Student: Which surface does this nanobody cover on its target, a YbaB/EbfC DNA-binding family protein from Actinomycetes?

The target is MRIEVEGSNPTADLESLRDWFAEVDELRGRVDEIQAPAGADKLGPLLEALSVAAGSGGVAAAVAASVIAWLRTRAGVVRVRVERPDGTKVSVDATSVRTLSPEAVRAQVEQLLSAIEPPR

The starting nanobody is QVQLVESGGGLVQAGGSLRLSCAASGFTFSKNFMWWYRQAPGKEREWVAAISRSGSKTWYADSVKGRFTISRDNAKNTVYLQMNSLKPEDTAVYYCNVNDYFTTDKNGNYWGQGTQVTVSA

The predicted pose of the binder on its target:
């Protein structure tokens, strides 16, 4: 699955999300970087997206929980977009999750998980 | 065009009941969780309830558990909030929300215009 971040600082936020995923055991060795090539007048390649290898049901659950937890740490306007291999796209805004009670967070995690899991 | 239209608000005495409806269009309703929020004057918008795609799972804020029931009718693209044992602190504008949806041309956070609920002491 492909993961992008939109907002005022998308590259910095995506680097932060990458580092967040690095602390999640279920995602270890399953996250790759997708970078745009550097242009003639640009300083190096830019991190554009993360790719997460769908190997087990535990990966989708870990992605869902980790994305929601990460979004709750964001102070500004931030959106995470997840694209499944079949082209299905979903998005979650930090404003939808930032101030939620634990029960509402569980509902948001379940919503994102149900959107990124393969059909059964 | 995503549209959410709330209705069913009004003035009710404490202990009374109201049923809110939210008619949805412009997205695949049955593929999305639906959410209710409320906002009292001078306060931040707060979450109230959520319902899964099929309606098989529901979640509630502690302040409304046992009093409010969320439901949906996917054939009518409508989500409901049954509010019983209403209290003055339930006075607010109530909003339905979709914040995660499957369309190739839409982003996933939309709000209705809201419906006023006023609970007199």

Tutor: It covers a helix face from target Glu103 to Ala115 and reaches a neighbouring strand around target Val90. Numbering runs sequentially along each chain and follows no antibody scheme. Every structure and outcome here is a prediction, with no affinity measurement behind it. Each trial is compared with the incumbent, the best design so far.

Student: What comes of editing binder tryptophan 59 to phenylalanine and phenylalanine 102 to leucine?

Tutor: Predicted affinity falls sharply. In the incumbent, binder Trp59 lies against target Glu103, Ala107 and Glu110, and binder Phe102 against target Thr88, Val90 and Ala115. The variant has no reliable placement. Shrinking both side chains may remove too much contact surface.

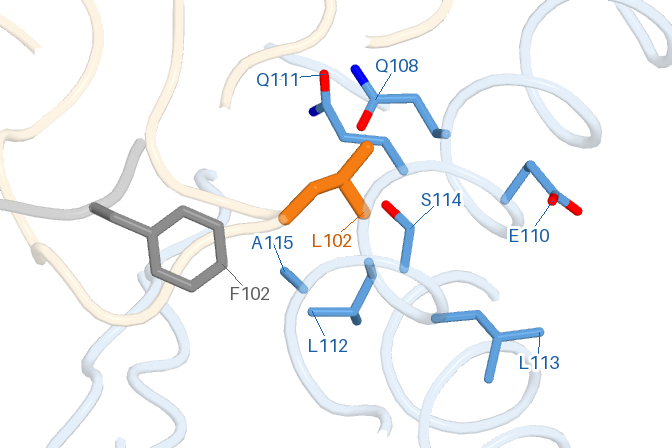
Binder phenylalanine 102 to leucine, overlaid on the earlier pose near target Ala115, with the old side chain gray, the new orange and target residues blue. Only one of the repeated predictions is pictured each time, with dashes for its possible hydrogen bonds; the description keeps to bonds found in a majority of the models.

Student: What about arginine 53 to lysine, tyrosine 101 to tryptophan and glycine 108 to lysine?

Tutor: There is a large fall in predicted affinity. Binder Arg53 starts out hydrogen-bonded to the backbone of target Ser114, while binder Tyr101 only grazes the strand and Gly108 has no lasting contact. The variant cannot be placed with confidence, so the cause stays unclear.

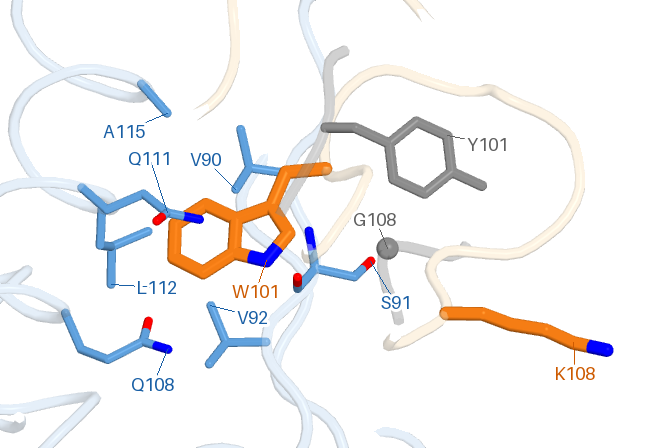
Binder tyrosine 101 to tryptophan and glycine 108 to lysine, with target Val90, Gln111 and Leu112.

Student: And phenylalanine 33 to asparagine with tryptophan 59 to tyrosine?

Tutor: Predicted affinity falls steeply. Both original rings rest on the helix, binder Phe33 against target Glu110 and Gln111. Smaller, more polar replacements may cover it less well, though no dependable pose is available to check.

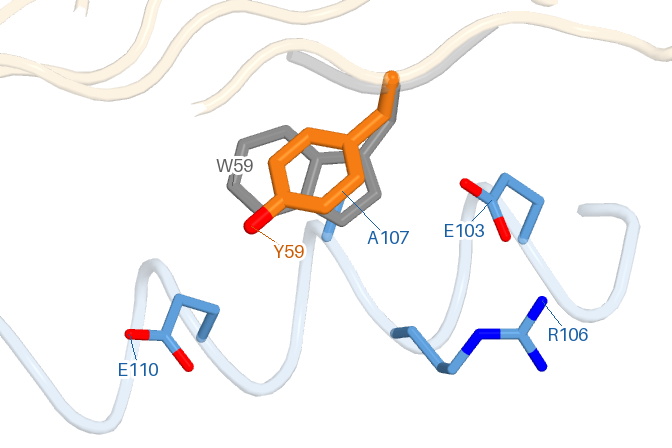
Binder tryptophan 59 to tyrosine, overlaid on the earlier pose beside target Glu103, Ala107 and Glu110.

Student: How do aspartate 100 to phenylalanine and asparagine 107 to leucine fare?

Tutor: Predicted affinity holds about level, so the start remains the incumbent. Neither original residue touches the target steadily. Binder Phe100 now brushes target Ser91 and Gln111, and binder Leu107 brushes target Arg79, probably burying too little hydrophobic surface to matter.

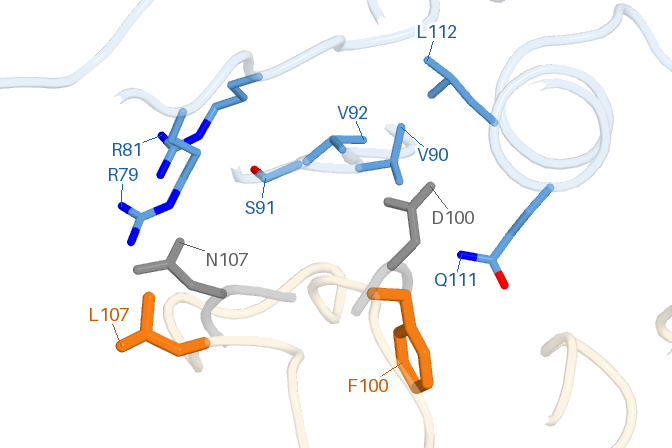
Binder aspartate 100 to phenylalanine and asparagine 107 to leucine, with target Arg79, Ser91 and Gln111.

Student: What follows from tyrosine 101 to phenylalanine, threonine 103 to aspartate and lysine 106 to glycine?

Tutor: Predicted affinity rises greatly, and all three CDR3 edits are kept. Binder Phe101 settles against target Val90, Val92, Gln111 and Leu112, and pairs backbones with target Ser91. Losing the hydroxyl plausibly suits this largely nonpolar patch. Binder Asp103 only skims target Ser91, but binder Gly106 and Thr104 gain backbone hydrogen bonds to target Arg79 and Arg81 respectively. That threonine also meets target Lys89 and Val90. Removing a lysine near these basic residues may help too, so no edit takes sole credit.

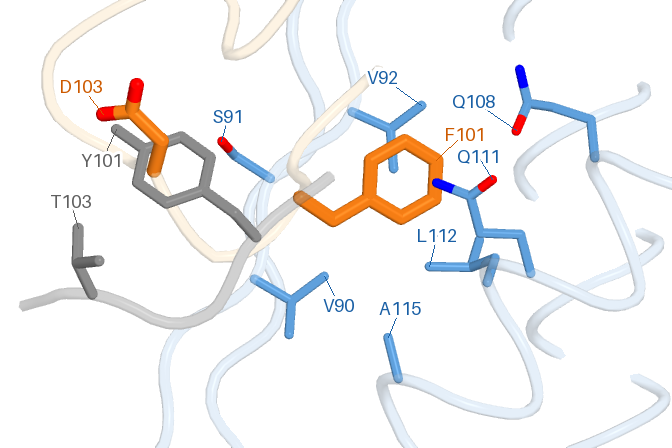
Binder tyrosine 101 to phenylalanine and threonine 103 to aspartate, with target Val90, Ser91, Val92 and Leu112.

Student: What of phenylalanine 33 to tyrosine, arginine 53 to leucine and phenylalanine 102 to serine?

Tutor: They bring a steep fall in predicted affinity. Binder Tyr33 keeps the old helix contacts, and Leu53 loses only a faint touch on target Ser114. Binder Ser102 gives up packing against target Thr88, Val90 and Ala115, which looks the likeliest cost.

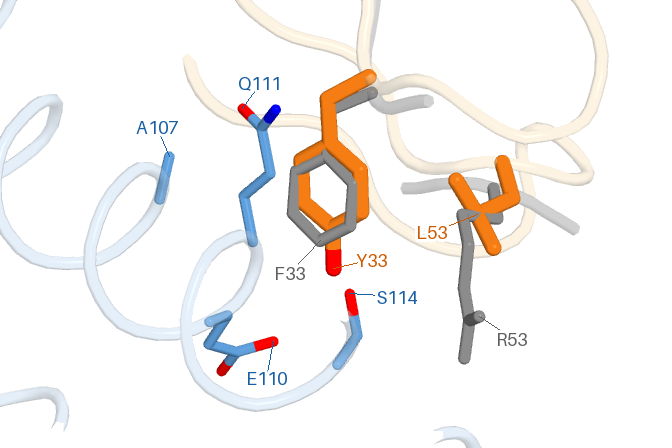
Binder phenylalanine 33 to tyrosine and arginine 53 to leucine, with target Glu110, Gln111 and Ser114.

Student: And asparagine 99 to lysine, phenylalanine 102 to leucine and threonine 104 to glycine?

Tutor: Predicted affinity falls. Binder Lys99 lacks the asparagine's hydrogen bonds to target Ser96 and Gln111. Binder Leu102 merely grazes target Lys89, and binder Gly104 loses both the strand packing and the bond to target Arg81. Any of these losses could contribute.

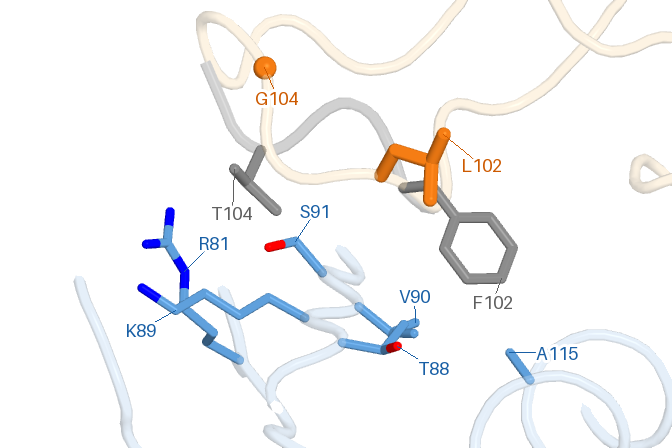
Binder phenylalanine 102 to leucine and threonine 104 to glycine, with target Arg81, Lys89 and Val90.

Student: What does a trial of phenylalanine 33 to threonine and asparagine 99 to aspartate give?

Tutor: A large fall in predicted affinity, with no trustworthy pose. The binder loses a ring from the helix and gains a charge where its neutral Asn99 bonds to target Ser96 and Gln111. Partly burying that charge could be costly.

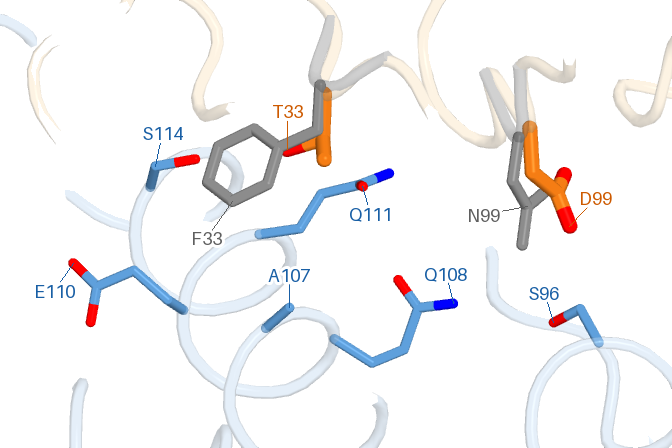
Binder phenylalanine 33 to threonine and asparagine 99 to aspartate, overlaid on the earlier pose near target Ser96 and Gln111.

Student: Suppose phenylalanine 33 to threonine comes with phenylalanine 102 to tyrosine?

Tutor: Predicted affinity rises, and both edits join the incumbent. Binder Thr33 trades packing on target Glu110 for hydrogen bonds to target Gln111, whose amide suits a hydroxyl partner, although binder Trp35 loses its own bond there. Binder Tyr102 keeps target Thr88 and Val90, while binder Arg53 regains its bond to target Ser114. Threonine is evidently acceptable here, which casts suspicion on the aspartate in the previous trial.

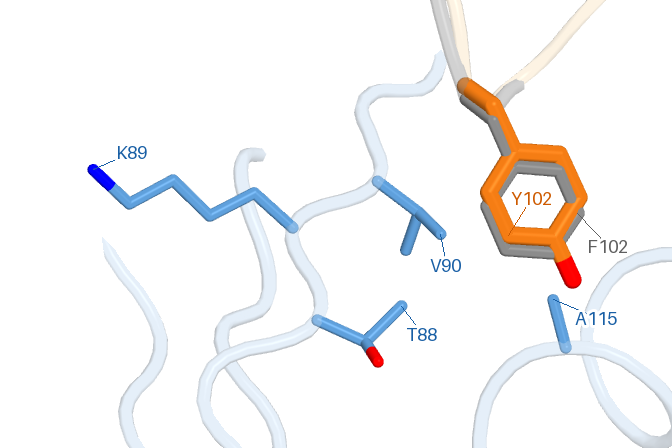
Binder phenylalanine 102 to tyrosine, with target Thr88, Val90 and Ala115.

Student: How about threonine 33 to tyrosine, asparagine 99 to tyrosine and phenylalanine 101 to tyrosine?

Tutor: Predicted affinity falls a long way. All three positions leave target Gln111 as the nanobody adopts a different pose. Binder Tyr33 meets target Trp20 and Glu23, binder Tyr99 meets target Val105, and binder Tyr101 meets target Ala65, Arg106 and Val109. The original site probably cannot accommodate so much added bulk.

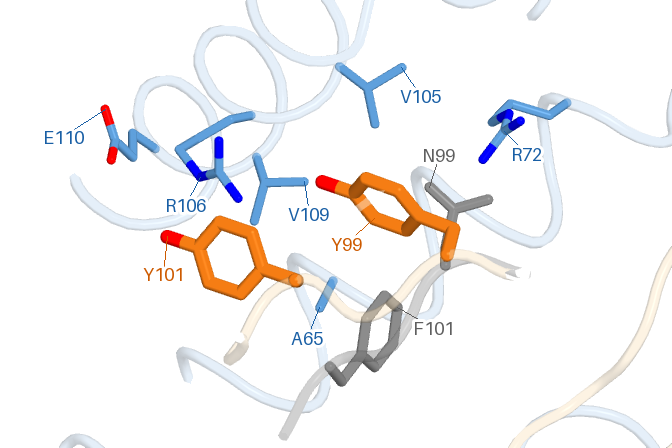
Binder phenylalanine 101 to tyrosine and asparagine 99 to tyrosine near target Ala65, Val105 and Val109, with the old binder overlaid on the new pose.

Student: And phenylalanine 101 to isoleucine with asparagine 109 to glutamine?

Tutor: This pair gives a rise in predicted affinity and is carried forward. Binder Ile101 touches fewer residues than the ring but keeps target Val90, Gln111 and the backbone bond to Ser91. Binder Gln109, one carbon longer, now reaches target Ser96, and binder Asn99 gains a bond to target Gln108. Binder Thr33 loses its hydrogen bonds, however, so the contacts only partly explain the gain.

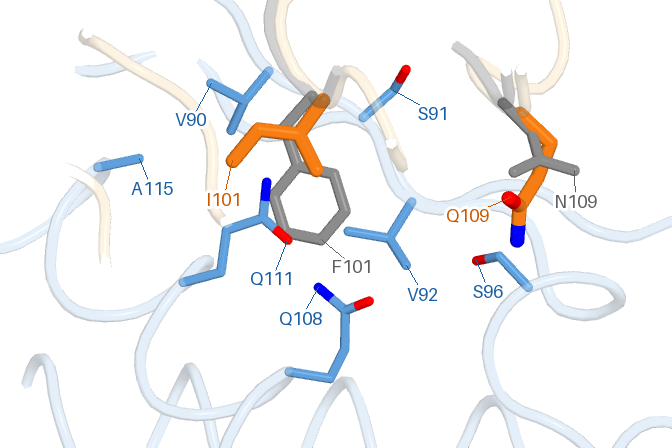
Binder phenylalanine 101 to isoleucine and asparagine 109 to glutamine, with target Val90, Ser96 and Gln111.

Student: What happens with tryptophan 35 to tyrosine, isoleucine 101 to arginine and threonine 104 to arginine?

Tutor: Predicted affinity falls heavily, and no convincing pose emerges. Binder Trp35 normally covers target Ala104, Ala107 and Gln108. Besides shrinking that ring, the edits would put one positive charge by nonpolar target Val90 and another by target Arg81 and Lys89, both plausibly unfavorable.

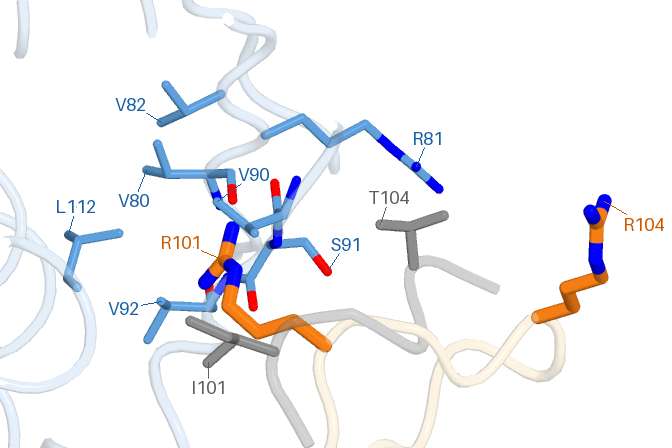
Binder isoleucine 101 to arginine and threonine 104 to arginine, overlaid on the earlier pose near target Arg81, Val90 and Leu112.

Student: What about lysine 57 to asparagine and tryptophan 59 to tyrosine?

Tutor: The fall in predicted affinity is large. Neutral binder Asn57 cannot keep the lysine's salt bridge to target Glu110. Binder Tyr59 retains target Ala107 but loses target Glu103, Arg106 and Glu110. Every trial that shrinks this tryptophan fares badly, suggesting its breadth matters, though none edits it alone.

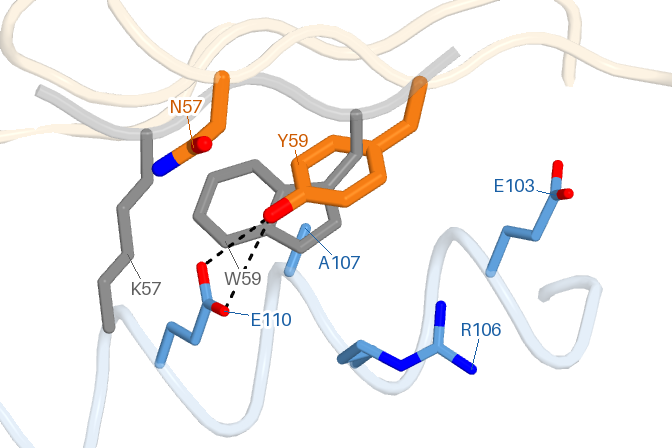
Binder tryptophan 59 to tyrosine and lysine 57 to asparagine, with target Glu103, Arg106, Ala107 and Glu110.

Student: And isoleucine 101 to methionine with threonine 104 to alanine?

Tutor: Predicted affinity falls sharply, and the pose shifts. Binder Met101 touches more of the nonpolar patch yet loses the backbone bond to target Ser91. Binder Ala104 sheds the threonine's strand packing and its bonds to target Arg81. Extra hydrophobic contact apparently cannot replace those anchors.

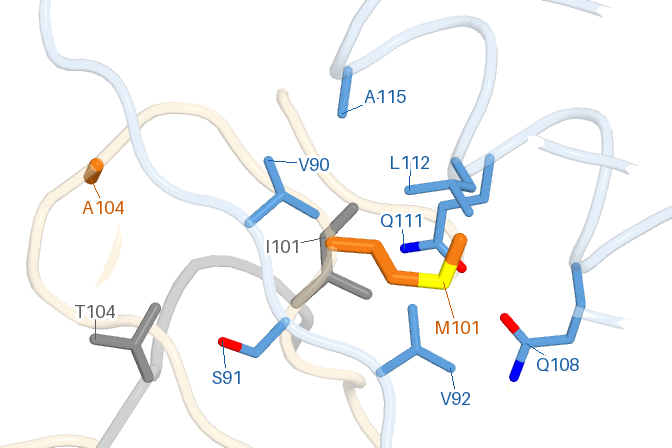
Binder isoleucine 101 to methionine and threonine 104 to alanine, with target Val90, Ser91 and Leu112.

Student: Where do arginine 53 to aspartate and tyrosine 102 to valine lead?

Tutor: Predicted affinity is roughly unchanged, and the incumbent stays. Binder Asp53 loses the bond to target Ser114, and binder Val102 only skims the strand. Meanwhile binder Ile101 gains target Leu112 and Ala115, and binder Asp103 pairs backbones with target Lys89, perhaps offsetting the losses.

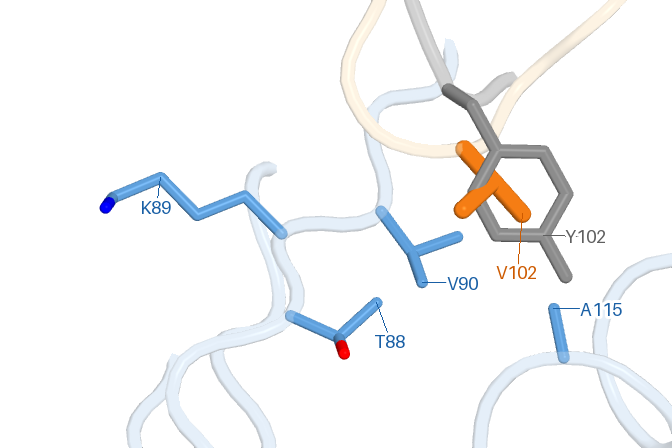
Binder tyrosine 102 to valine, with target Thr88, Lys89, Val90 and Ala115.

Student: What of arginine 53 to glutamine, isoleucine 101 to asparagine and tyrosine 102 to phenylalanine?

Tutor: Predicted affinity falls far below the incumbent's. Binder Gln53 bonds to target Ser114, binder Phe102 still meets target Val90, and binder Asn101 even adds hydrogen bonds to target Ser91 and Gln111. Those may not repay the cost of stripping water from an amide in a nonpolar patch. Binder Thr104 also loses some strand packing.

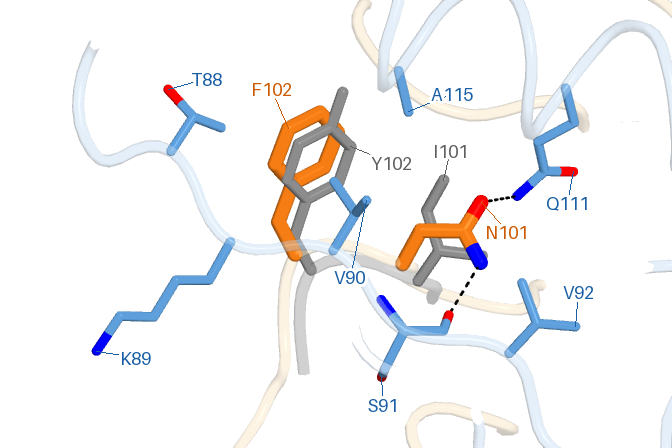
Binder isoleucine 101 to asparagine and tyrosine 102 to phenylalanine, with target Val90, Ser91 and Gln111.

Student: And tyrosine 102 to tryptophan with threonine 104 to glutamine?

Tutor: Predicted affinity falls steeply, leaving the placement uncertain. In the incumbent, binder Tyr102 and Thr104 both lie against target Val90, so larger side chains might crowd the strand and disturb the bonds to target Arg81.

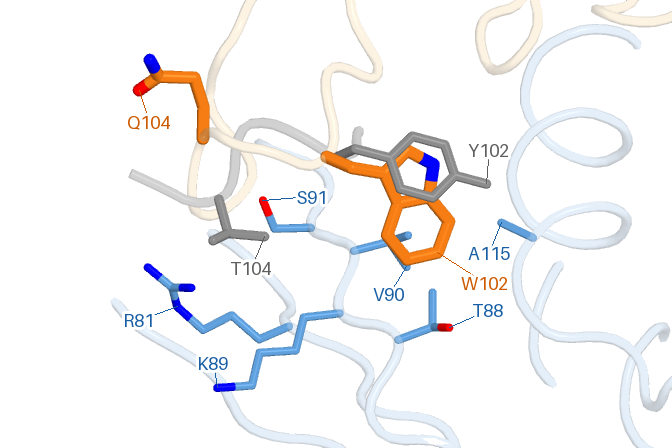
Binder tyrosine 102 to tryptophan and threonine 104 to glutamine, overlaid on the earlier pose near target Arg81, Lys89 and Val90.

Student: Which design comes out best overall?

Tutor: The incumbent, carrying phenylalanine 33 to threonine, tyrosine 101 to isoleucine, phenylalanine 102 to tyrosine, threonine 103 to aspartate, lysine 106 to glycine and asparagine 109 to glutamine. Its predicted affinity is far above the start's, and its interface is modelled with confidence.

Its sequence is QVQLVESGGGLVQAGGSLRLSCAASGFTFSKNTMWWYRQAPGKEREWVAAISRSGSKTWYADSVKGRFTISRDNAKNTVYLQMNSLKPEDTAVYYCNVNDIYDTDGNGQYWGQGTQVTVSA

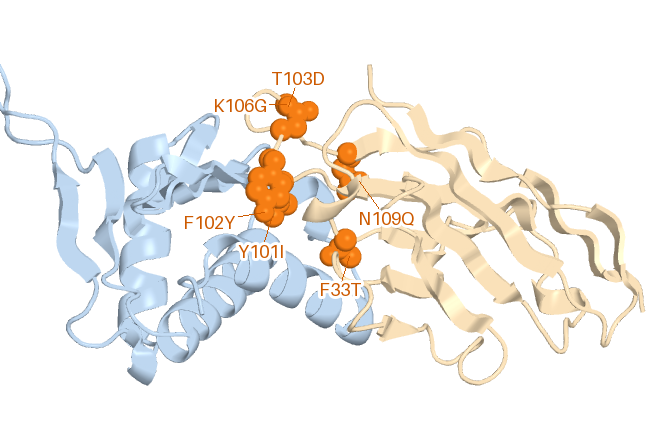
The whole final complex, with the target pale blue, the binder pale orange and side chains that differ from the start as orange spheres.

Student: So what does this target want from a binder?

Tutor: Because the edits come in groups, single-position preferences are inferences. Along the target helix, the predictions favor keeping broad rings at binder Trp35, Trp47 and Trp59, a positive binder Lys57 opposite target Glu110, and a neutral binder Asn99 bonding to target Ser96, Gln108 and Gln111.

Along the strand, they favor nonpolar isoleucine or phenylalanine at binder position 101, lying on target Val90 with its backbone paired to target Ser91. They also favor compact binder Thr104 and Gly106 bonding to target Arg81 and Arg79. Binder positions 33, 53 and 102 allow some variety.

The predictions argue against shrinking the binder's helix-facing tryptophans, putting charge or bulk at its position 99, placing polar or charged side chains at 101, or replacing its Thr104.